Scientist: The target is small ribosomal subunit protein cS23: MKQYKIKVLWLRNNIAIAVDRLIGDSLFPMTYYYFWPRTDAWEQLKIELDSQPGLFAKDKVVILNQVTRIIDYWQENKKSVFPNLSELQSHFPDLICSGCY

The starting binder is: QNRLIRRLRRLLERHGIEEILSEEQFKFFIDVVSELINASVDGLSIEEAAEVLASLAQQAAREAGDLDTQSEDIEALISFFEDVIREREENQ

Predicted complex (target, then binder):
Amino acid sequence: MKQYKIKVLWLRNNIAIAVDRLIGDSLFPMTYYYFWPRTDAWEQLKIELDSQPGLFAKDKVVILNQVTRIIDYWQENKKSVFPNLSELQSHFPDLICSGCY
Amino acid sequence: QNRLIRRLRRLLERHGIEEILSEEQFKFFIDVVSELINASVDGLSIEEAAEVLASLAQQAAREAGDLDTQSEDIEALISFFEDVIREREENQ
């Protein structure tokens, strides 16, 4: 019954975050990817999600709270050895995670 | 890798994108494209890579203040990326 998926691309100097709409088993783009810290990805996602018809207000809050946790996790781990995708996926089981390792 | 950088630079020059990007923006663009190619080899789909490339092009257009370069330049960039990935798969 979840209507969205959060996608993360883990890069060396940035993290890119996007949100897709989930309809049945299919994903459809809802937002662009936004690159933190190159831009304020949280604010850009908030603006774009606020413009989405049919997205419940409680889902927007849940998405943005998760984005905060994702950015904090990236910030805490960027100065050490990059976590592998398995560690990222285990920490955030509902995400679609990609990246270079 | 030098061959990839030369091909991408020529593509961007043909579509006028290099003229609107600062040196720092161009380097960021190249770095992300290079990582996308590696990530696509490791399982990122072509469709997902296309979304990331479209997002890069949109960000570059906003930073440069030139909104006229968005759709055709994005399509050219996606096609270039598809060709690079196809070449890597054929050489495996």
């Amino acid at each position: 019954m979840k209507q969205y998926k959060i996608k993360v691309l883990w890069l060396r100097n940035n993290i890119a975050i996007a949100v897709d709409r989930l309809i049945g088993d299919s994903l459809f783009p809802m937002t662009y990817y936004y690159f933190w810290p190159r831009t304020d990805a949280w604010e850009q996602l908030k603006i774009e999600l606020d413009s989405q018809p049919g997205l419940f207000a409680k889902d927007k809050v849940v998405i943005l709270n998760q984005v905060t946790r994702i950015i904090d996790y990236w910030q805490e781990n960027k100065k050490s050895v990059f976590p592998n995708l398995s560690e990222l996926q285990s920490h955030f089981p509902d995400l679609i995670c990609s990246g270079c390792y | 890798q030098n061959r990839l950088i030369r091909r991408l630079r020529r593509l961007l020059e043909r579509h006028g994108i290099e003229e609107i990007l600062s040196e720092e923006q161009f380097k960021f663009f190249i770095d992300v494209v290079s990582e996308l190619i590696n990530a696509s080899v490791d399982g990122l789909s072509i469709e997902e890579a296309a979304e990331v490339l479209a997002s890069l092009a949109q960000q570059a257009a906003r930073e440069a203040g030139d909104l006229d370069t968005q759709s055709e330049d994005i399509e050219a960039l996606i096609s270039f990326f598809e060709d690079v990935i196809r070449e890597r798969e054929e050489n495996q």

Colleague: All structures and binding outcomes here are computed, not measured.

Scientist: What does Ala39→Ile/Glu51→Arg do in the binder? Ala39, in a loop, has no steady contact. Glu51, on helix 3, pairs with target Lys7 and rests against Pro29 and Tyr33, near the negatively charged Asp20.

Colleague: Predicted binding is stronger, making this the working design. Ile39 reaches target Leu9 and Gly99. Arg51 keeps the packing, pairs with target Asp20 and hydrogen-bonds to the backbone of Val19 and Thr31. Together, these gains probably outweigh its repulsion from Lys7.

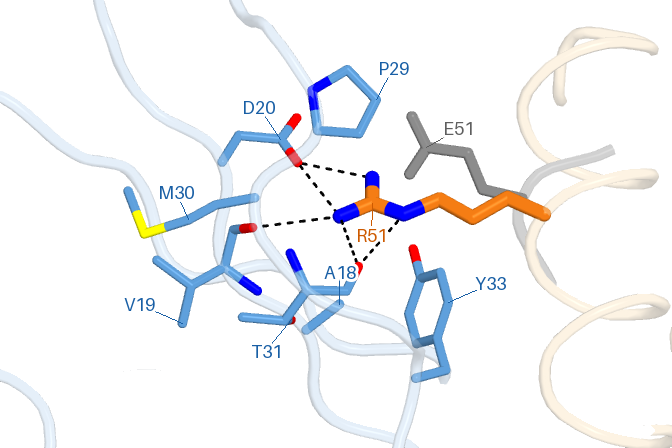
Glu51→Arg near target Val19, Asp20 and Thr31, with the old side chain gray, the new orange and the target blue. These views use one predicted model apiece and draw its polar contacts as dashes; the discussion ignores those that don't recur across predictions.

Scientist: And Gln25→Lys/Glu63→Asn? Gln25 grazes target Arg38, while Glu63 forms a salt bridge with it.

Colleague: That mutant underperforms badly in silico, with no reliable bound structure. Removing an acid and adding a positive charge near an arginine may both cost attraction.

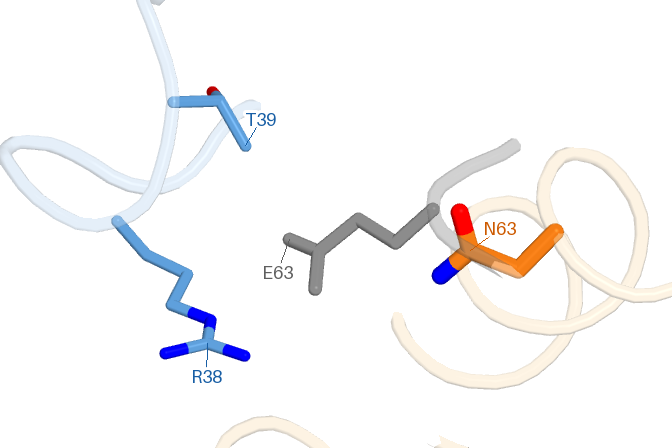
Glu63→Asn, overlaid on the earlier pose, beside target Arg38 and Thr39.

Scientist: What about Ser55→Phe/Arg62→Met? Ser55 lies against target Tyr32 and Tyr33, hydrogen-bonding to the latter's backbone. Arg62 touches target Gln44.

Colleague: Predicted binding is far weaker, and the binder's placement is uncertain. Phenylalanine lacks serine's hydroxyl and may crowd the tyrosines, though Met62 could contribute.

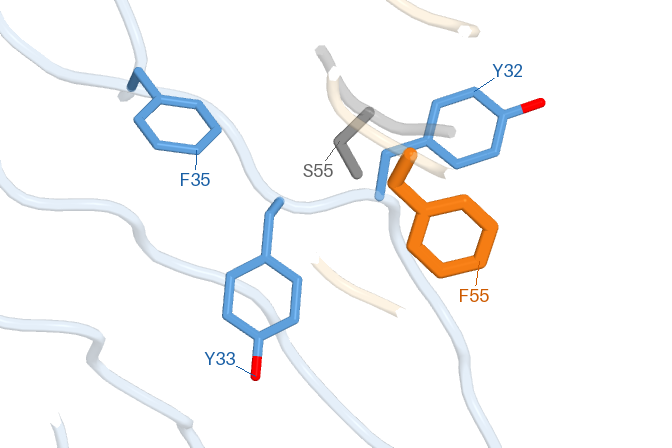
Ser55→Phe with target Tyr32, Tyr33 and Phe35.

Scientist: Take Val32→Leu/Glu35→Tyr/Ile39→Met/Glu48→Lys. Val32 touches target Leu11 and Phe35, Glu35 meets target Leu11 and Arg12, and Ile39 has its new packing. Glu48 bonds to target Lys7 and Tyr33.

Colleague: The set is predicted to be very harmful, leaving no trustworthy contacts. Lys48 plausibly repels target Lys7, but the other substitutions obscure the cause.

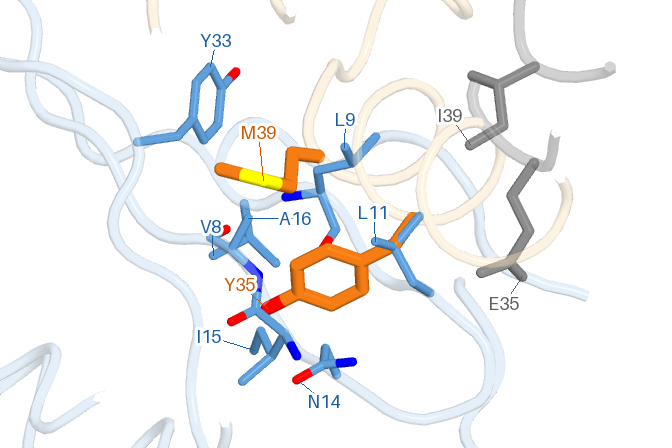
Glu35→Tyr/Ile39→Met, overlaid on the earlier pose, near target Leu9 and Leu11.

Scientist: How about Glu24→Lys/Glu48→Tyr? Glu24 just brushes target Arg38, and Glu48 pairs with target Lys7.

Colleague: Predicted binding is much weaker, without a dependable arrangement. Both substitutions remove acids near positive target residues, which likely spoils the charge match.

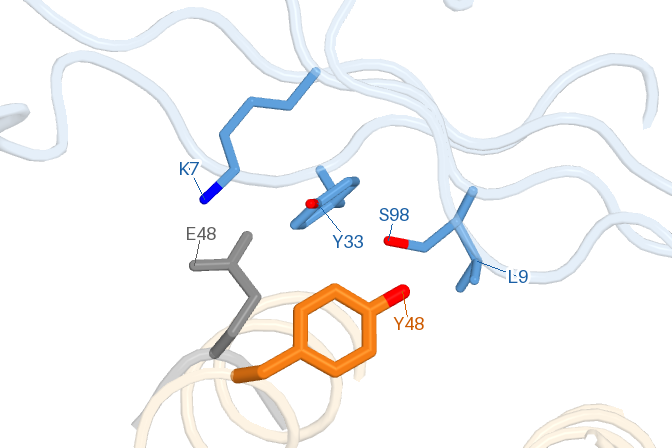
Glu48→Tyr beside target Lys7 and Tyr33.

Scientist: And Leu56→Phe/Gln59→His? These helix 3 residues contact target Phe35 and Thr39, respectively.

Colleague: It underperforms severely in silico and cannot be placed reliably. Rigid rings may fit poorly where more flexible side chains sit.

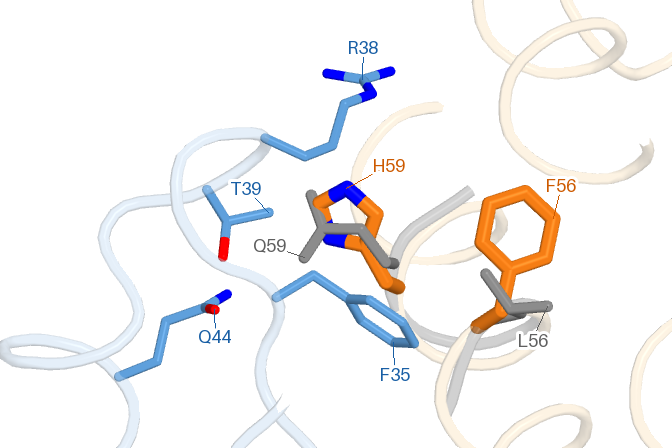
Leu56→Phe/Gln59→His with target Phe35, Thr39 and Gln44.

Scientist: What happens with Phe28→Glu/Leu36→Met/Ile39→Val/Glu48→Tyr? Phe28 nestles against target Asn14, Phe35 and Arg38. Leu36 skims target Leu9, Ile39 leans on it, and Glu48 holds target Lys7.

Colleague: Predicted binding is far weaker, with the complex unresolved. Tyr48 recurs in a large loss, but putting a charge in place of Phe28's ring could also be costly.

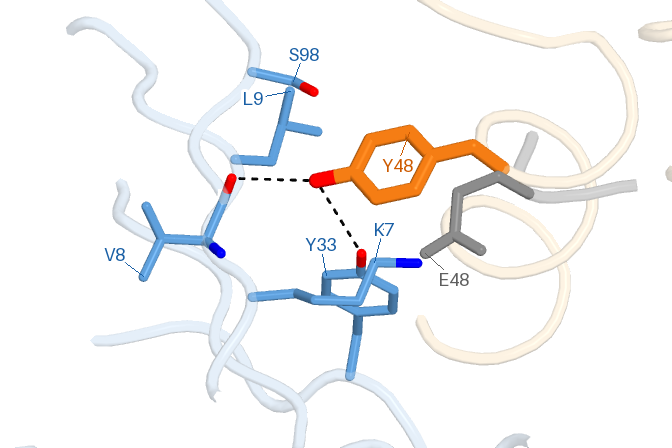
Glu48→Tyr near target Lys7, Leu9 and Tyr33.

Scientist: Consider Gly43→Gln/Glu48→Asp. Loop residue Gly43 has no steady partner, while Glu48 engages target Lys7 and Tyr33.

Colleague: This outperforms the working design in silico and replaces it. Gln43 makes a backbone hydrogen bond with target Ser98, and Asp48 keeps the salt bridge but leaves Tyr33. Binder Leu44 and Val52 gain target Ser98 and Phe35, respectively, while Ile39 loses target Leu9. A better-seated loop may explain the gain.

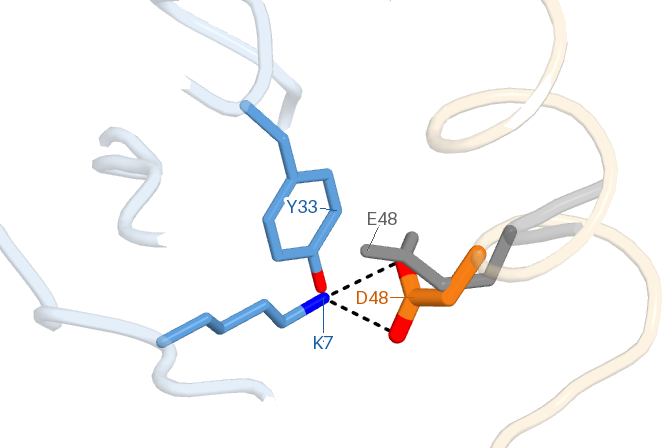
Glu48→Asp beside target Lys7 and Tyr33.

Scientist: And Leu4→Ala/Leu56→Ile? Leu4, on helix 1, has no lasting target contact, and Leu56 touches target Phe35.

Colleague: The pair is predicted to be harmless, but brings no gain and isn't kept. Ile56 still meets Phe35, so a similar aliphatic side chain apparently suffices.

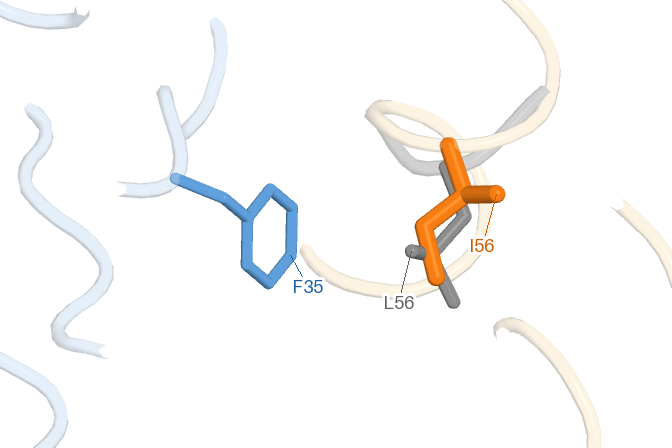
Leu56→Ile next to target Phe35.

Scientist: What about Asp31→Pro/Leu44→Lys? Asp31 hydrogen-bonds to target Asn13, and Leu44 rests on target Ser98.

Colleague: Predicted binding is much weaker, and no clear binding mode emerges. Proline cannot make that side-chain bond and may distort helix 2, while lysine may unsettle the loop's packing.

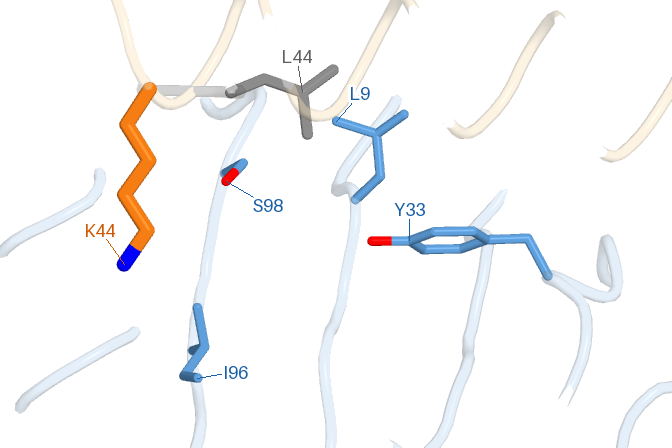
Leu44→Lys near target Leu9, Ile96 and Ser98.

Scientist: How does Ser55→Ile/Glu63→Asp fare? Ser55 now contacts target Tyr32, Tyr33 and Phe35, and Glu63 pairs with target Arg38.

Colleague: It underperforms by a wide margin in silico, with uncertain geometry. Isoleucine adds bulk and removes a hydroxyl, and aspartate may fall short of Arg38. Either could be responsible.

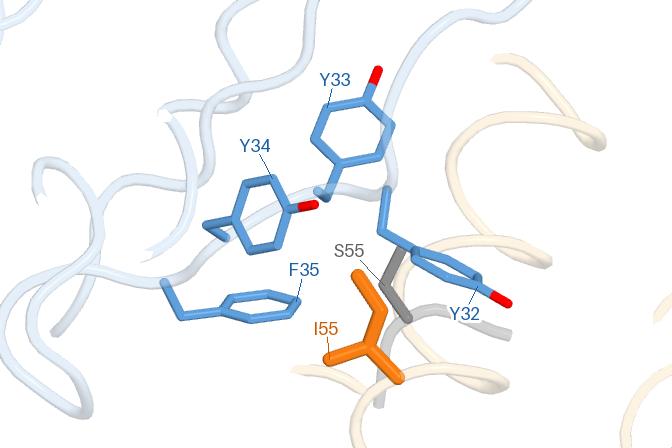
Ser55→Ile, overlaid on the earlier pose, with target Tyr32, Tyr33 and Phe35.

Scientist: Take Glu24→Pro/Glu35→His/Gln43→Leu/Arg51→Glu. In order, the old residues graze target Arg38, bond to Arg12's backbone, bond to Ser98 and pair with Asp20.

Colleague: Together they are predicted to be very harmful, giving no credible complex. Restoring Glu51 presumably revives the repulsion from target Asp20, but the starting binder accommodates that residue, so other changes, perhaps the helical proline, probably contribute.

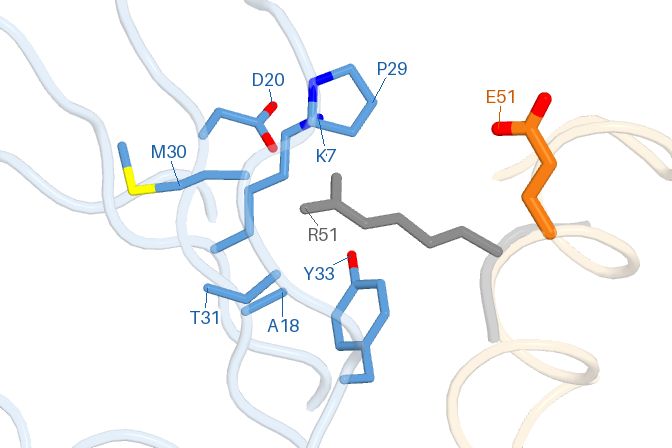
Arg51→Glu, overlaid on the earlier pose, near target Lys7 and Asp20.

Scientist: And Leu44→Ile/Arg51→Tyr/Ser55→Glu/Gln59→Ser? Leu44 touches target Ser98, and the others bond to target Asp20, Tyr33 and Gln44, respectively.

Colleague: Predicted binding is far weaker, and the new contacts cannot be trusted. Disturbing several polar bonds along helix 3 at once is a likely cause.

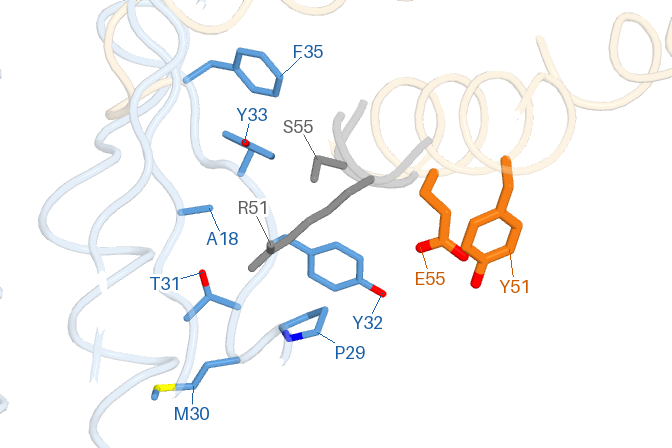
Arg51→Tyr/Ser55→Glu, overlaid on the earlier pose, with target Pro29, Tyr32 and Tyr33.

Scientist: What of Val32→Ala/Gln43→Phe/Asp48→Glu/Glu63→Gln? Val32 sits against target Leu11 and Phe35, Gln43 bonds to target Ser98, and the acids pair with target Lys7 and Arg38.

Colleague: This mutant greatly underperforms in silico and finds no convincing position. Alanine may leave a hydrophobic gap, and Gln63 cannot form a salt bridge, but neither effect is isolated.

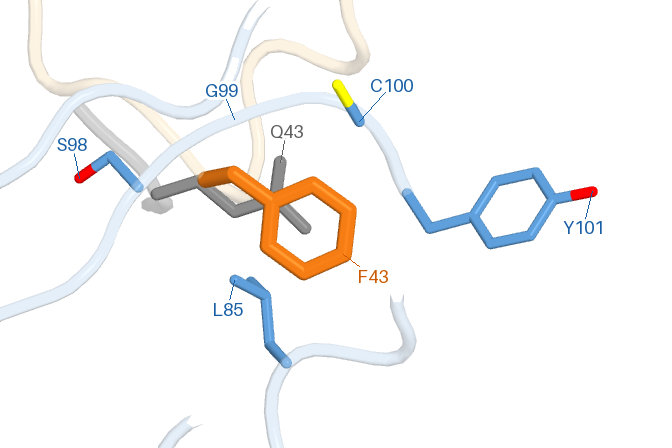
Gln43→Phe near target Ser98, Gly99 and Tyr101.

Scientist: How about Asp48→Glu/Leu56→Ile, at the contacts with target Lys7 and Phe35?

Colleague: Predicted binding is essentially unchanged, so the working design stays. Both contacts persist, and Glu48 regains its hydrogen bond to target Tyr33. Either acid seems adequate, suggesting that the earlier gain owes more to Gln43 than to Asp48.

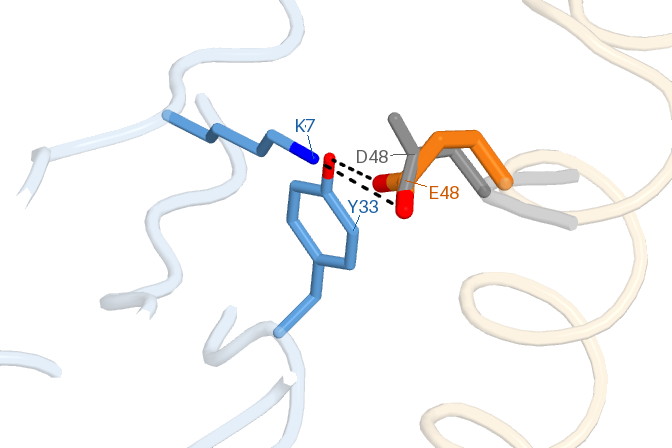
Asp48→Glu beside target Lys7 and Tyr33.

Scientist: And Gln58→Gly/Glu63→Tyr? Gln58 lies against target Tyr32, and Glu63 pairs with target Arg38.

Colleague: The pair is predicted to be harmful. Neither new residue holds a steady contact, although binder Phe28 picks up target Asn14. The lost packing and salt bridge probably matter, and glycine may loosen the helix.

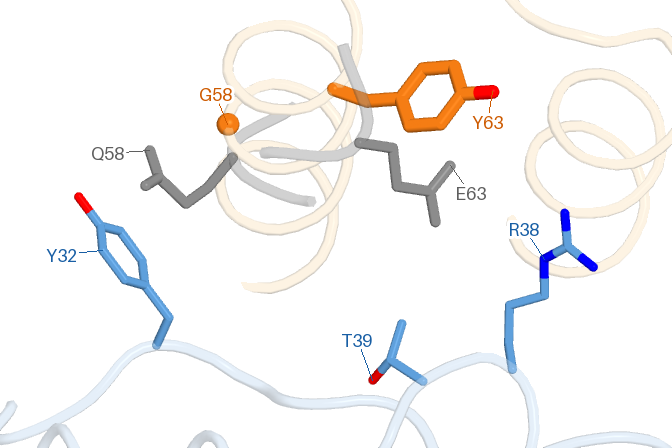
Gln58→Gly/Glu63→Tyr with target Tyr32 and Arg38.

Scientist: Consider Leu36→Ile/Val52→Ile/Ala60→Leu/Thr69→Glu. Only Val52 steadily touches the target, at Leu9, Tyr33 and Phe35.

Colleague: Predicted binding is stronger, and all four join the working design. Ile52 keeps the same partners, Ile36 brushes target Leu9, and binder Phe28 gains target Asn14. Leu60 and Glu69 make no steady contact. Ile52 may fill the hydrophobic patch better, though the credit cannot be assigned.

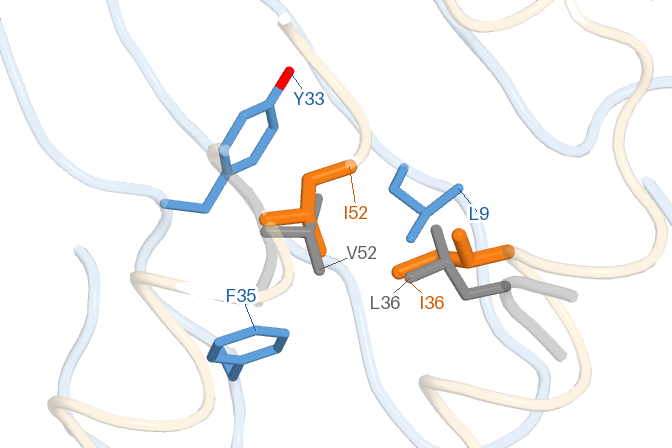
Leu36→Ile/Val52→Ile near target Leu9, Tyr33 and Phe35.

Scientist: What about Leu4→Ala/Leu8→Ala? Neither helix 1 leucine has a stable target contact.

Colleague: This is predicted to be helpful and is carried forward. The alanines also stay off the target. Binder Ser55 gains contact with target Phe35, while Glu24 loses a salt bridge to target Arg38 and Phe28 loses target Asn14. These contacts don't readily explain the gain.

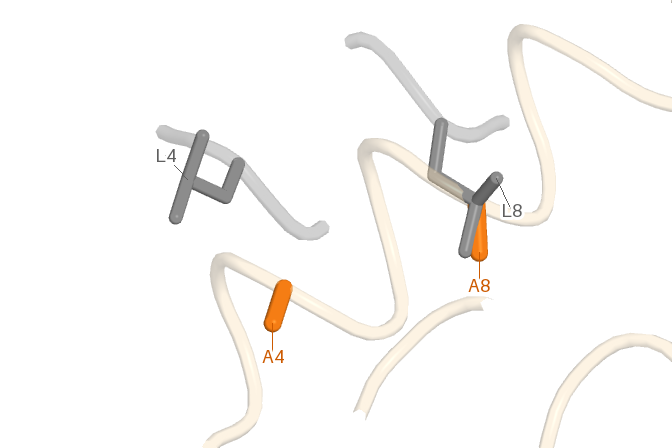
Leu4→Ala/Leu8→Ala, with the old binder overlaid on the new pose and no target residue near enough to draw.

Scientist: And Val41→Arg/Leu77→Ile? Val41 is in a loop and Leu77 on helix 4, both without steady target partners.

Colleague: It underperforms in silico and is dropped. Neither new residue engages the target, but binder Leu44 loses target Ser98, possibly through a shift in the loop.

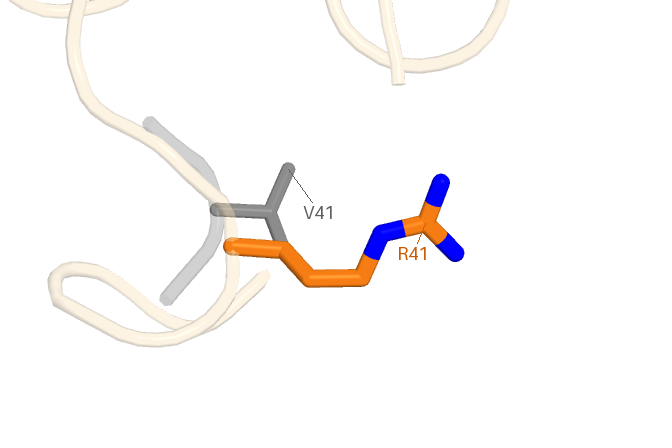
Val41→Arg, with no target residue near enough to draw.

Scientist: Which design is best overall?

Colleague: The one carrying Leu4→Ala/Leu8→Ala/Leu36→Ile/Ala39→Ile/Gly43→Gln/Glu48→Asp/Glu51→Arg/Val52→Ile/Ala60→Leu/Thr69→Glu. Its interface is confidently modelled, and its predicted binding is far stronger than the starting binder's.

Its sequence is: QNRAIRRARRLLERHGIEEILSEEQFKFFIDVVSEIINISVDQLSIEDAARILASLAQQLAREAGDLDEQSEDIEALISFFEDVIREREENQ

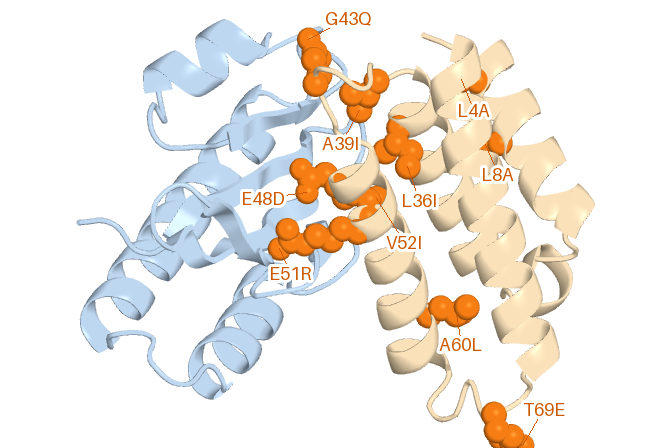
The final complex, with the target pale blue, the binder pale orange and side chains that differ from the start as orange spheres.

Scientist: So what does this target want from a binder?

Colleague: The predictions favor hydrophobic side chains at binder positions 28, 32, 52 and 56, covering target Phe35, Tyr33 and Leu9. Around them, they favor matched charges: either acid at 48 for target Lys7, arginine at 51 for target Asp20 and the nearby backbone, and glutamate at 63 for target Arg38. A small serine at 55 suits target Tyr33's backbone. Binder Asp31, Glu35 and Gln59 add hydrogen bonds, while Gln43 and Leu44 hold the loop against target Ser98.

They disfavor bulk at 55, rings at 56 and 59, prolines in helix 2 and losing the acids at 48 and 63, though each warning comes from combined substitutions. Positions away from the interface also deserve attention, since changing them can move predicted binding either way.